# Mutations in a nanobody designed against CSON012388

The target is the CSON012388 protein from Nematocera, possibly a single domain of it.

Target sequence: MTLDSMALAEKVQAKVHQEYKILAEFKMLQSESIPGLYLIPSAESSFAWFGVIFVRQGLYQDGIFRFLISIPQEFPNTSQPPTVIFQSQVYHPSICPFTGTMDISEAFPKYSSENHLWQIAKYIIYLFEYPDQGKTVNKEAFDAWTENNAEFMAKVKECVKLSIDKLYDPAPTEDKHYIKFDKYDNELHEPVLNEMKNYAEESL

Starting nanobody (VHH), numbered sequentially along the chain: QVQLVESGGGLVQPGGRLRLSCAASGFTFEDYSMQWYRQSPGTERELVAAISRFGGYTDYGDSVKGRFTISRDNAKTTVYLEMNSLKPEDTATYYCSALYVLLEYWGRGTQVTVSS

A model of the two together, with the target as the first chain:
């Protein structure tokens, strides 16, 4: 075995270990059984996870918001937390209106081996229940929350309605793990839950 | 196929005005935030103006605030940059970009030269 062959073998092993650690994060998320929040890694890249949150209570109640979790390429050897980016148009003090990025830095200023993706998932739910408790990146939305609640509520209702109106839009990608809904299906949660279970079984 | 095509660049005298256009096709225009960037030789590309995906939020680089205005027409799938009170330091290649989640597209750029 040449030195070039040994270096390649070590690189392949490091990549396999990284993929295994990402799968472990998915298994932990699945075991947490977080109601109303669903994440399925992309078929094209395990570093991108397609997400859907069904908001069950609070100001955003009944919203069905699509998002992506982007895992840093250096994972797990980085203190950079994963990025949460909303595909849905969401009016929220902690979501950037230009990028769709939800700021999670209040809960994850640094990312270590004690931090897990299921904790990020729970934090997303928390910020939809308590929109004023995160880092403010949309000042107009925060000011409306504190100074003109009627205006805030109207814009929230608008984005909730839009999330439902766009639920059956054509997928923006051909990735087979992009979460799709069937408008003739009587239940929205169970098909997504089954897709997560299928992913876990296929990855064993 | 995604395309962003800039137009409206050219040579203009100091104090003059220009209107740049960026015609977009091949994607759902109203879902994207739109940006104008510029780059002069030997410098890094800098943000000139941005317009949000929804809600009409705009942002501008410090050197162009009050002189430049970004707008969008979703029916024509076009973003505009109205440039007033042009200065020699505004001379650059101006690029249109579109951003949606992790998807980012760039135009080829249009040259703006402010000189007497």
């Amino acid at each position: 075995m040449t030195l070039d062959s040994m270096a390649l073998a070590e690189k392949v092993q490091a990549k396999v270990h990284q993929e295994y650690k990402i799968l472990a994060e998915f298994k932990m998320l699945q075991s947490e059984s977080i109601p109303g929040l669903y994440l399925i890694p992309s078929a094209e890249s395990s570093f991108a996870w397609f997400g859907v949150i069904f908001v069950r209570q609070g100001l955003y109640q009944d919203g069905i918001f699509r998002f992506l979790i982007s895992i840093p390429q250096e994972f797990p050897n980085t203190s950079q937390p994963p990025t949460v980016i909303f595909q849905s148009q969401v009016y929220h003090p902690s979501i950037c209106p230009f990028t769709g990025t939800m700021d999670i830095s209040e809960a994850f200023p640094k990312y270590s081996s004690e931090n897990h993706l299921w904790q990020i998932a729970k934090y997303i739910i928390y910020l939809f229940e308590y929109p004023d408790q995160g880092k403010t990146v949309n000042k107009e939305a925060f000011d409306a929350w504190t100074e003109n609640n009627a205006e805030f509520m109207a814009k929230v209702k608008e984005c909730v309605k839009l999330s439902i109106d766009k639920l059956y839009d054509p997928a923006p990608t051909e990735d087979k793990h992009y979460i799709k809904f069937d408008k003739y299906d009587n239940e929205l949660h169970e098909p997504v839950l089954n897709e997560m279970k299928n992913y876990a079984e296929e990855s064993l | 196929q995604v395309q962003l095509v800039e137009s409206g660049g050219g040579l203009v005298q100091p104090g003059g005005r220009l209107r740049l256009s960026c015609a977009a096709s091949g994607f759902t225009f109203e879902d994207y935030s739109m940006q104008w960037y510029r780059q002069s030789p030997g410098t890094e590309r800098e943000l000139v103006a941005a317009i949000s995906r929804f809600g009409g939020y705009t942002d501008y680089g410090d050197s162009v605030k009050g002189r430049f205005t970004i707008s969008r027409d979703n029916a024509k799938t076009t973003v505009y940059l109205e440039m007033n009170s042009l200065k020699p330091e505004d001379t650059a290649t101006y690029y249109c970009s579109a951003l949606y989640v992790l998807l980012e597209y760039w135009g080829r750029g249009t040259q703006v030269t402010v000189s007497s």

All structures and binding outcomes described here are predictions from modelled interfaces, and none has been measured.

## Trial 1: Y100F

Y100F, in the binder's CDR3, is predicted to diminish binding relative to the starting design. The tyrosine lies against target Q87 and forms a hydrogen bond with it. Phenylalanine keeps the ring against Q87 and also reaches target P172, but it has no hydroxyl and the hydrogen bond disappears. In this setting, the added proline contact apparently does not make up for the change. Y100 is retained.

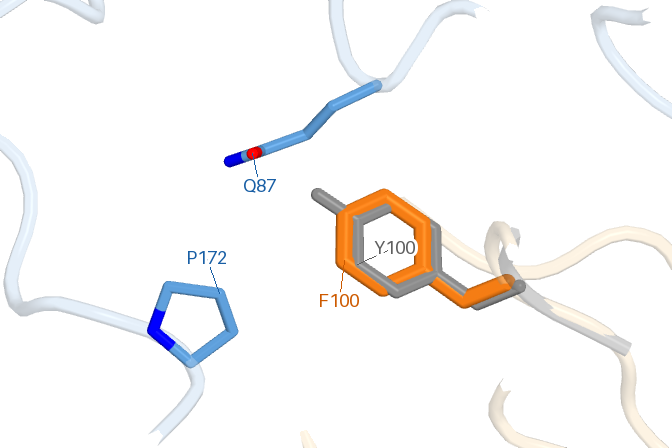
Y100F beside target Q87 and P172, with the old side chain in gray, the new one in orange and target residues in blue. Throughout, dashed lines are the polar contacts of just the one model drawn; the description keeps to bonds found in a majority of the models.

## Trial 2: A50V

With A50V in CDR2, the modelled interface deteriorates sharply. The binder's alanine sits against the ring of target F98, whereas the valine variant cannot be placed reliably on the target. Valine is also nonpolar, but it is wider and branches close to the backbone, so the likely difficulty is a lack of room beside F98. The mutation is dropped.

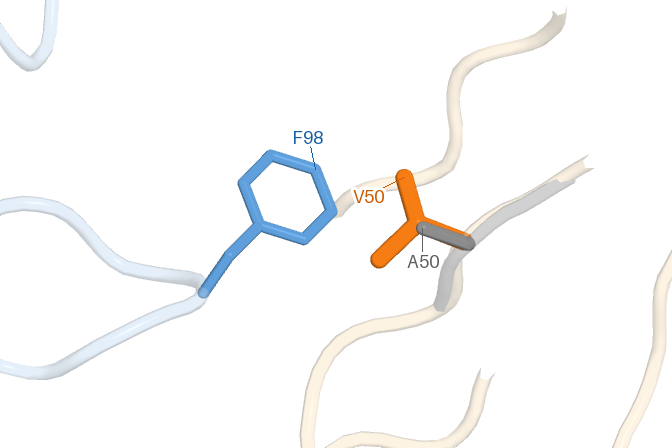
A50V near target F98, with the variant overlaid on the earlier design's pose.

## Trial 3: S33W

S33W, in CDR1, makes the modelled interaction much weaker. The binder's serine touches target F98 and hydrogen-bonds to its backbone. With tryptophan, the model finds no dependable binding arrangement. A large indole probably cannot fit where a small polar residue approaches the target's main chain so closely. S33 stays.

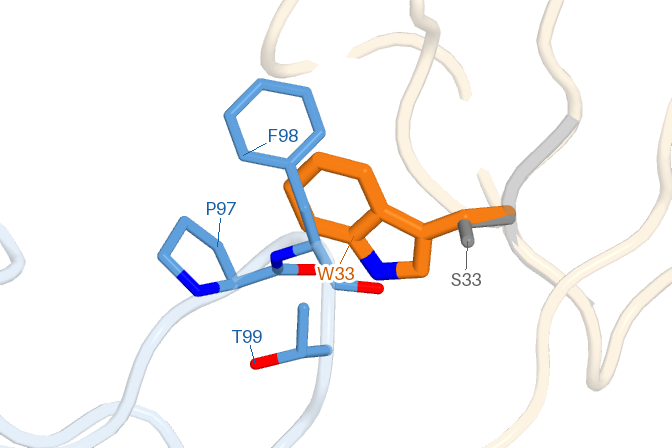
S33W superimposed on the earlier design's pose, with target P97, F98 and T99.

## Trial 4: D59Y/V101L/L102S

The combination D59Y/V101L/L102S is predicted to diminish binding greatly. Before mutation, binder D59 in CDR2 only grazes target F98. In CDR3, V101 and L102 both rest against target L68 and I85, a hydrophobic patch on the strands, and V101 also meets Q87.

The variant's position on the target is uncertain, so its contacts cannot be read. Serine at 102 would remove a nonpolar partner for the patch, while the larger residues at 59 and 101 could cause crowding. These effects cannot be separated, and none of the mutations is kept.

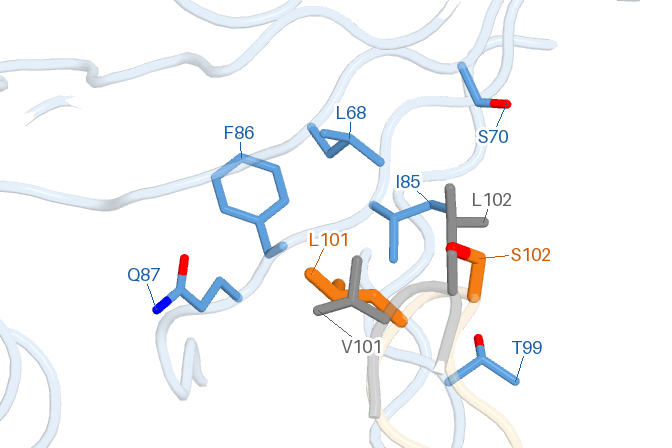
V101L and L102S overlaid on the earlier design's pose, near target L68, S70, I85, F86, Q87 and T99.

## Trial 5: S52H/F54Q/Y57W

S52H/F54Q/Y57W, all in CDR2, leaves the modelled interaction far weaker. In the starting binder, S52 lies against target P97 and F98, and F54 against target Q89. Y57 spans target P97, F98, N138 and E140, with hydrogen bonds to N138 and E140.

No trustworthy placement emerges for the variant. Histidine adds bulk at 52, glutamine removes the ring at 54, and tryptophan replaces the hydroxyl-bearing ring at 57 with a larger one. Any of these could be responsible, and the starting design remains the best so far.

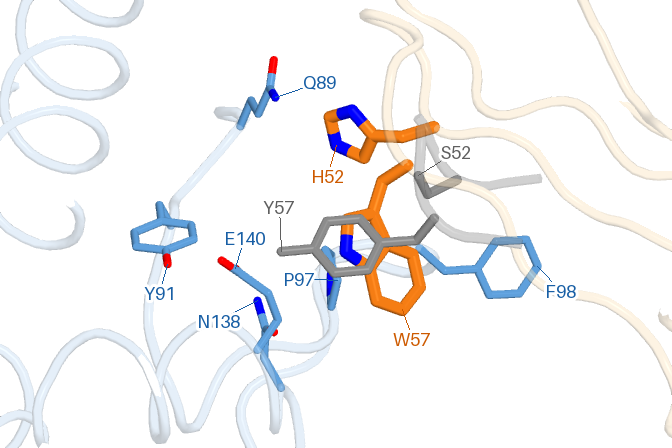
Y57W and S52H with target Q89, Y91, P97, F98, N138 and E140.

## Trial 6: R53Y

R53Y, in CDR2, is predicted to boost binding substantially. The arginine hydrogen-bonds to the backbone of target F86 and Q87. Tyrosine gives up those bonds and settles against target Q89, P97, F98 and G100. The neighbouring binder residue F54 also gains contact with target Y91 and P97.

This largely uncharged loop surface seems to suit a neutral residue better than a long, charged one. Part of the benefit may come from removing arginine and letting F54 sit more fully against the target. The R53Y variant becomes the best design so far.

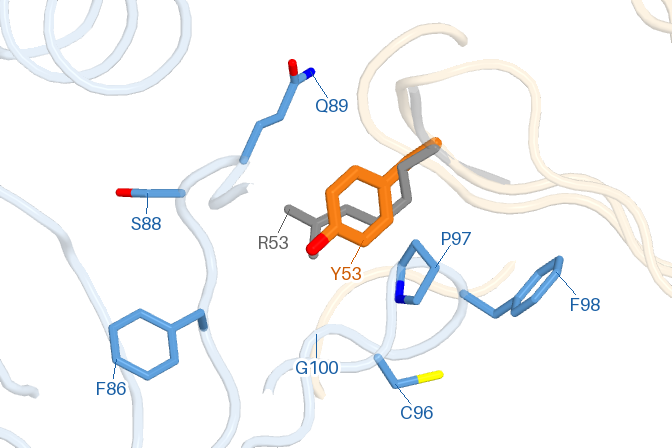
R53Y among target F86, S88, Q89, C96, P97, F98 and G100.

## Trial 7: S33W

When S33W is made in the design carrying Y53, the modelled interface again deteriorates severely. The CDR1 serine still touches target F98 and bonds to its backbone, and the tryptophan variant again lacks a reliable placement. The same result in both backgrounds suggests a local limit on space that the change in CDR2 does not relieve. Serine is kept.

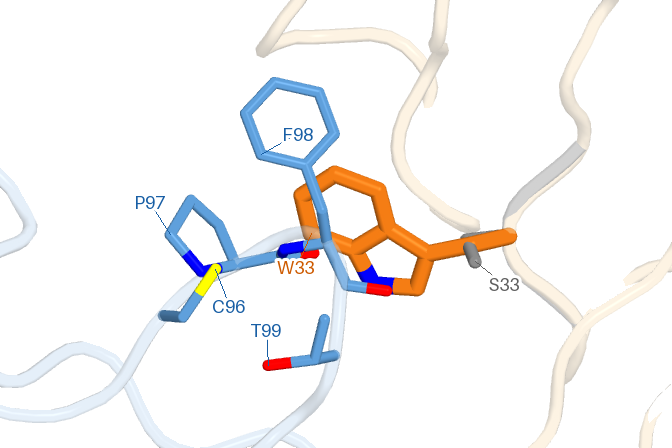
S33W laid over the earlier design's pose, with target C96, P97, F98 and T99.

## Trial 8: S52A

S52A, in CDR2, leaves predicted binding essentially unchanged. Alanine touches target P97 and F98 just as serine does. The serine makes no hydrogen bond to the target, so its hydroxyl appears dispensable and either small residue can fill the space. The best design so far keeps S52.

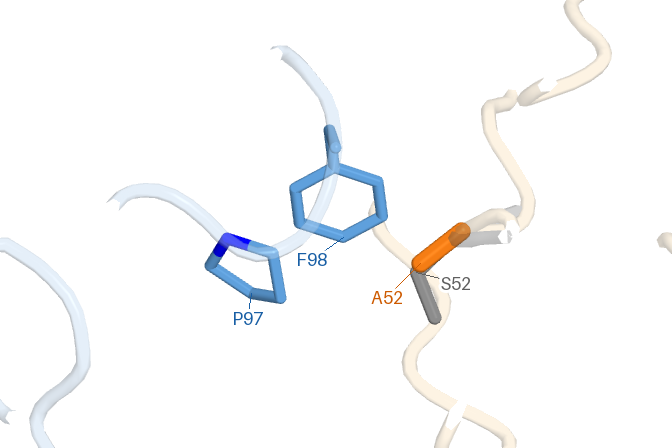
S52A beside target P97 and F98.

## Trial 9: Y100F

With Y100F in the Y53 background, the modelled interaction gets stronger. The local exchange in CDR3 matches trial 1: the hydrogen bond to target Q87 is lost, the ring stays against Q87, and contact with target P172 is added. This time, binder Y53 also gains a hydrogen bond to the backbone of target S88.

The backgrounds in the two trials differ only at position 53, so the effect of Y100F depends on that residue. Positions 53 and 100 of the binder engage the same stretch of the target, and phenylalanine may allow a small adjustment that benefits Y53. The design with R53Y/Y100F is carried forward.

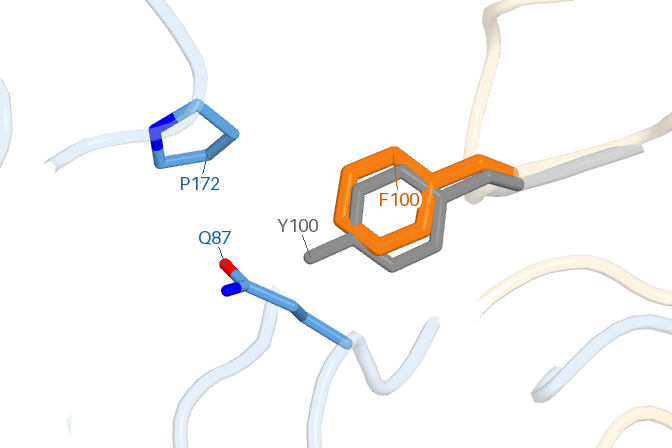
Y100F with target Q87 and P172.

## Trial 10: F100V

F100V, in CDR3, is predicted to diminish binding markedly. Phenylalanine reaches target Q87 and P172, but valine makes no lasting contact with the target. Elsewhere, binder S33 no longer rests against target F98, and binder D31 comes close to the like-charged target D169. Being nonpolar is evidently not enough here: valine is probably too short to span the gap, and losing the ring may shift the rest of the interface. F100 is retained.

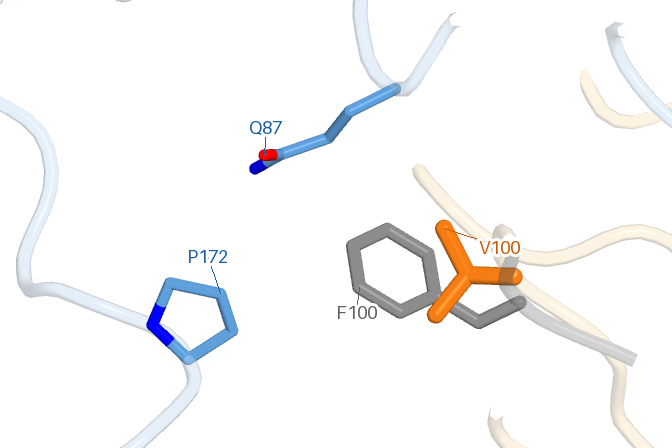
F100V near target Q87 and P172.

## Trial 11: S52A

Repeating S52A in the design with Y53 and F100 makes no appreciable difference to the modelled interaction. Both side chains again lie against target P97 and F98. This supports the view that the CDR2 position supplies a compact contact with no need for a hydroxyl. The mutation is not adopted.

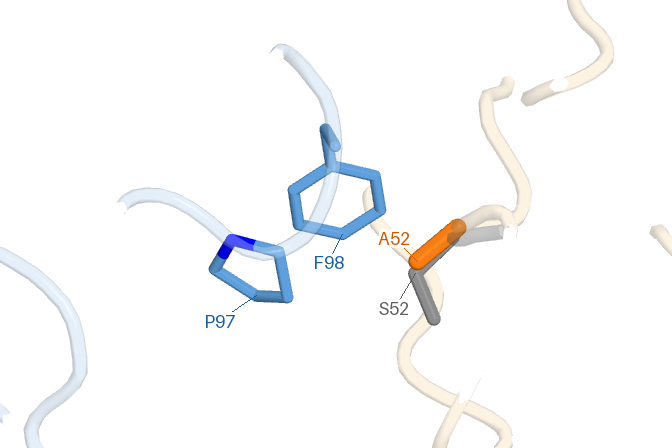
S52A next to target P97 and F98.

## Trial 12: Y53S/F54S/V101A

Under Y53S/F54S/V101A, the modelled interface deteriorates greatly. In CDR2, Y53 had bonded to the backbone of target S88 and touched Q89, P97, F98 and G100, whereas S53 offers a hydrogen bond to Q89. F54 had covered target Q89, V90, Y91 and P97, but S54 only brushes Q89. In CDR3, A101 hardly reaches target L68, I85 and Q87, where valine sat firmly.

The backbone of binder E30 gains a hydrogen bond to target Q89, but binder S52 loses contact with P97 and Y57 no longer lies against E140. Shrinking these side chains together probably strips away too much buried surface, although no single mutation can be blamed. The set is discarded.

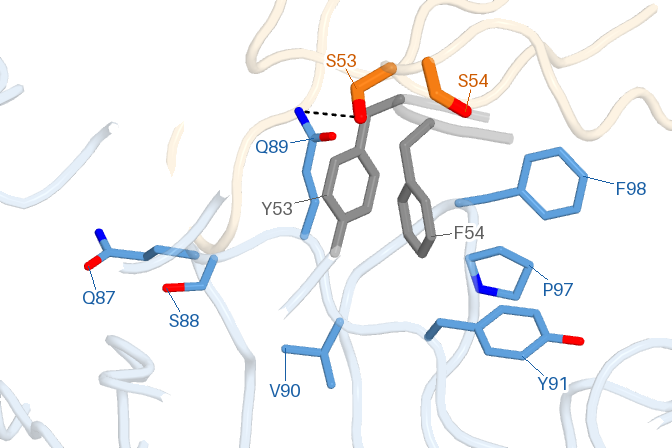
Y53S and F54S with target Q87, S88, Q89, V90, Y91, P97 and F98.

## Trial 13: F100W

The modelled interaction gets weaker with F100W in CDR3. Tryptophan keeps the contacts with target Q87 and P172 and adds a hydrogen bond to the Q87 backbone. However, binder Y53 loses its bond to target S88, and binder L99 loses contact with target T99. The larger ring seems to fit at the expense of other residues, so an extra local hydrogen bond need not help the whole interface. Phenylalanine stays.

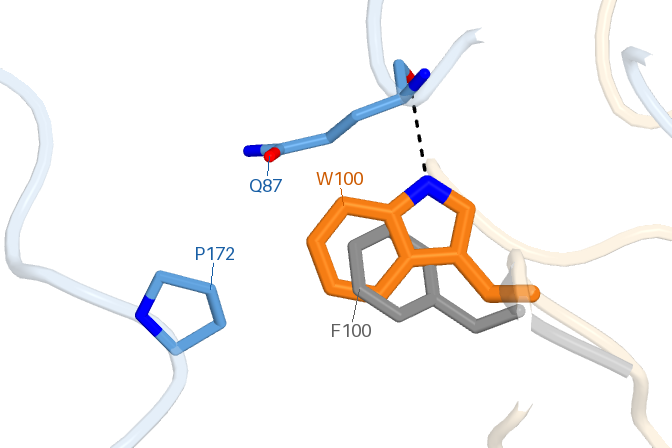
F100W beside target Q87 and P172.

## Trial 14: T58D

T58D, in CDR2, is predicted to diminish binding severely. The binder's threonine has only marginal contact with target F98, yet the aspartate variant cannot be positioned with confidence. The contacts do not explain so large an effect. One possibility is that threonine, which suits extended backbones, helps hold the adjacent Y57 in place. T58 is kept.

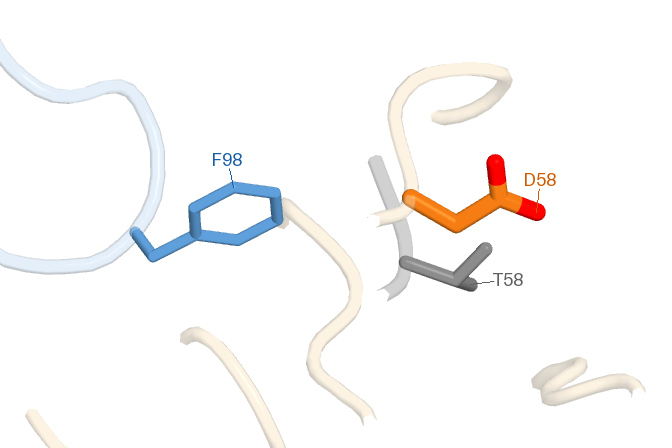
T58D near target F98.

## Trial 15: I51V/S52A/Y53S

With I51V/S52A/Y53S in CDR2, the modelled interface improves. Binder position 51 only skims target F98 as either residue, and A52 preserves the contacts with P97 and F98. S53 exchanges the tyrosine's broad contact and its bond to target S88 for a hydrogen bond to Q89. The backbone of binder E30 also bonds to Q89.

These polar contacts may compensate for the lost ring, but the gain cannot be assigned to one mutation. Y53S also appeared in trial 12 with the same bonds to Q89, which suggests that the loss there owed much to shortening F54, V101 or both. All three mutations are carried forward.

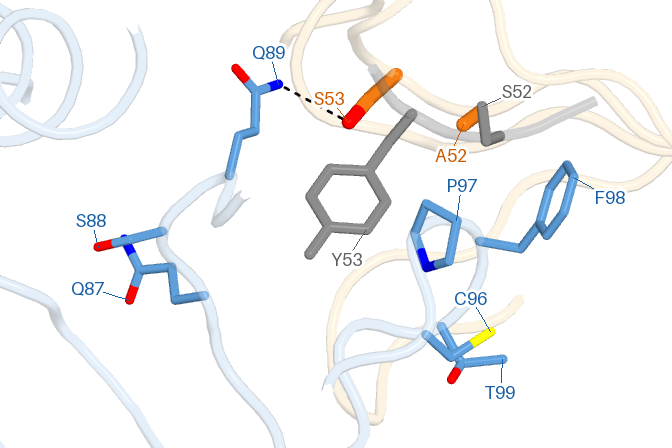
Y53S and S52A with target Q87, S88, Q89, C96, P97, F98 and T99.

## Trial 16: D59N

Predicted binding holds about level with D59N in CDR2. Binder D59 now lies against target F98, and the similarly sized asparagine does the same. The negative charge therefore seems to matter little at this contact. D59 is retained.

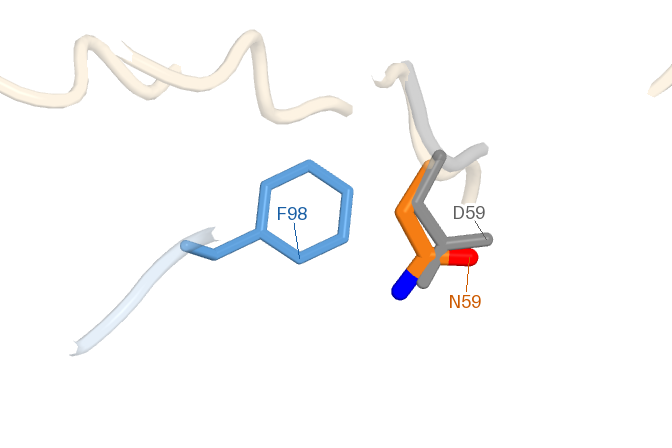
D59N beside target F98.

## Final design and what the target favors

The best design overall comes from trial 15 and carries I51V/S52A/R53S/Y100F relative to the start. Its interface is modelled with confidence, and it is predicted to bind much more strongly than the starting nanobody.

Final sequence: QVQLVESGGGLVQPGGRLRLSCAASGFTFEDYSMQWYRQSPGTERELVAAVASFGGYTDYGDSVKGRFTISRDNAKTTVYLEMNSLKPEDTATYYCSALFVLLEYWGRGTQVTVSS

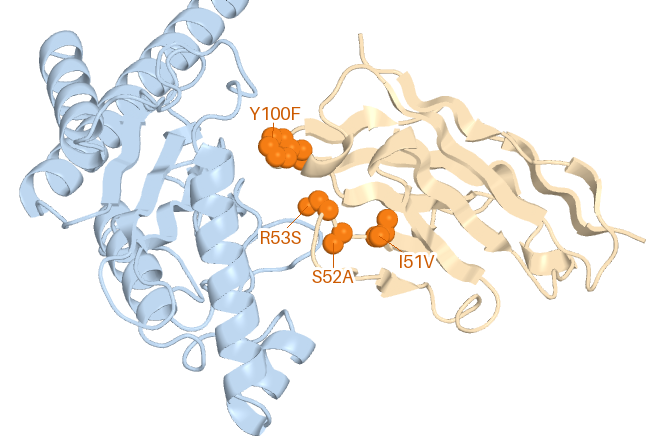
The final complex, with the target in pale blue, the binder in pale orange and side chains that differ from the start as orange spheres.

The predictions favor small binder residues around target P97 and F98: serine at 33, alanine at 50, and serine or alanine at 52. Y57 covers the same pair and hydrogen-bonds to target N138 and E140, while position 59 accepts aspartate or asparagine. Near target Q89, a neutral residue is favored at 53, either tyrosine or, alongside V51 and A52, serine. The ring of binder F54 beside it covers target Q89, V90 and P97.

In CDR3, the models favor phenylalanine at 100 against target Q87 and P172, although it outperforms tyrosine only after R53 is replaced. Nonpolar V101 and L102 cover target L68 and I85, and binder L99 meets target T99. In CDR1, D31 keeps a salt bridge with target K166, though neither it nor L99 is tested by mutation.

The predictions argue against tryptophan at 33, valine at 50, aspartate at 58, and either valine or tryptophan at 100. Replacing F54, Y57, V101 or L102 also calls for caution, although the evidence there comes only from combined mutations.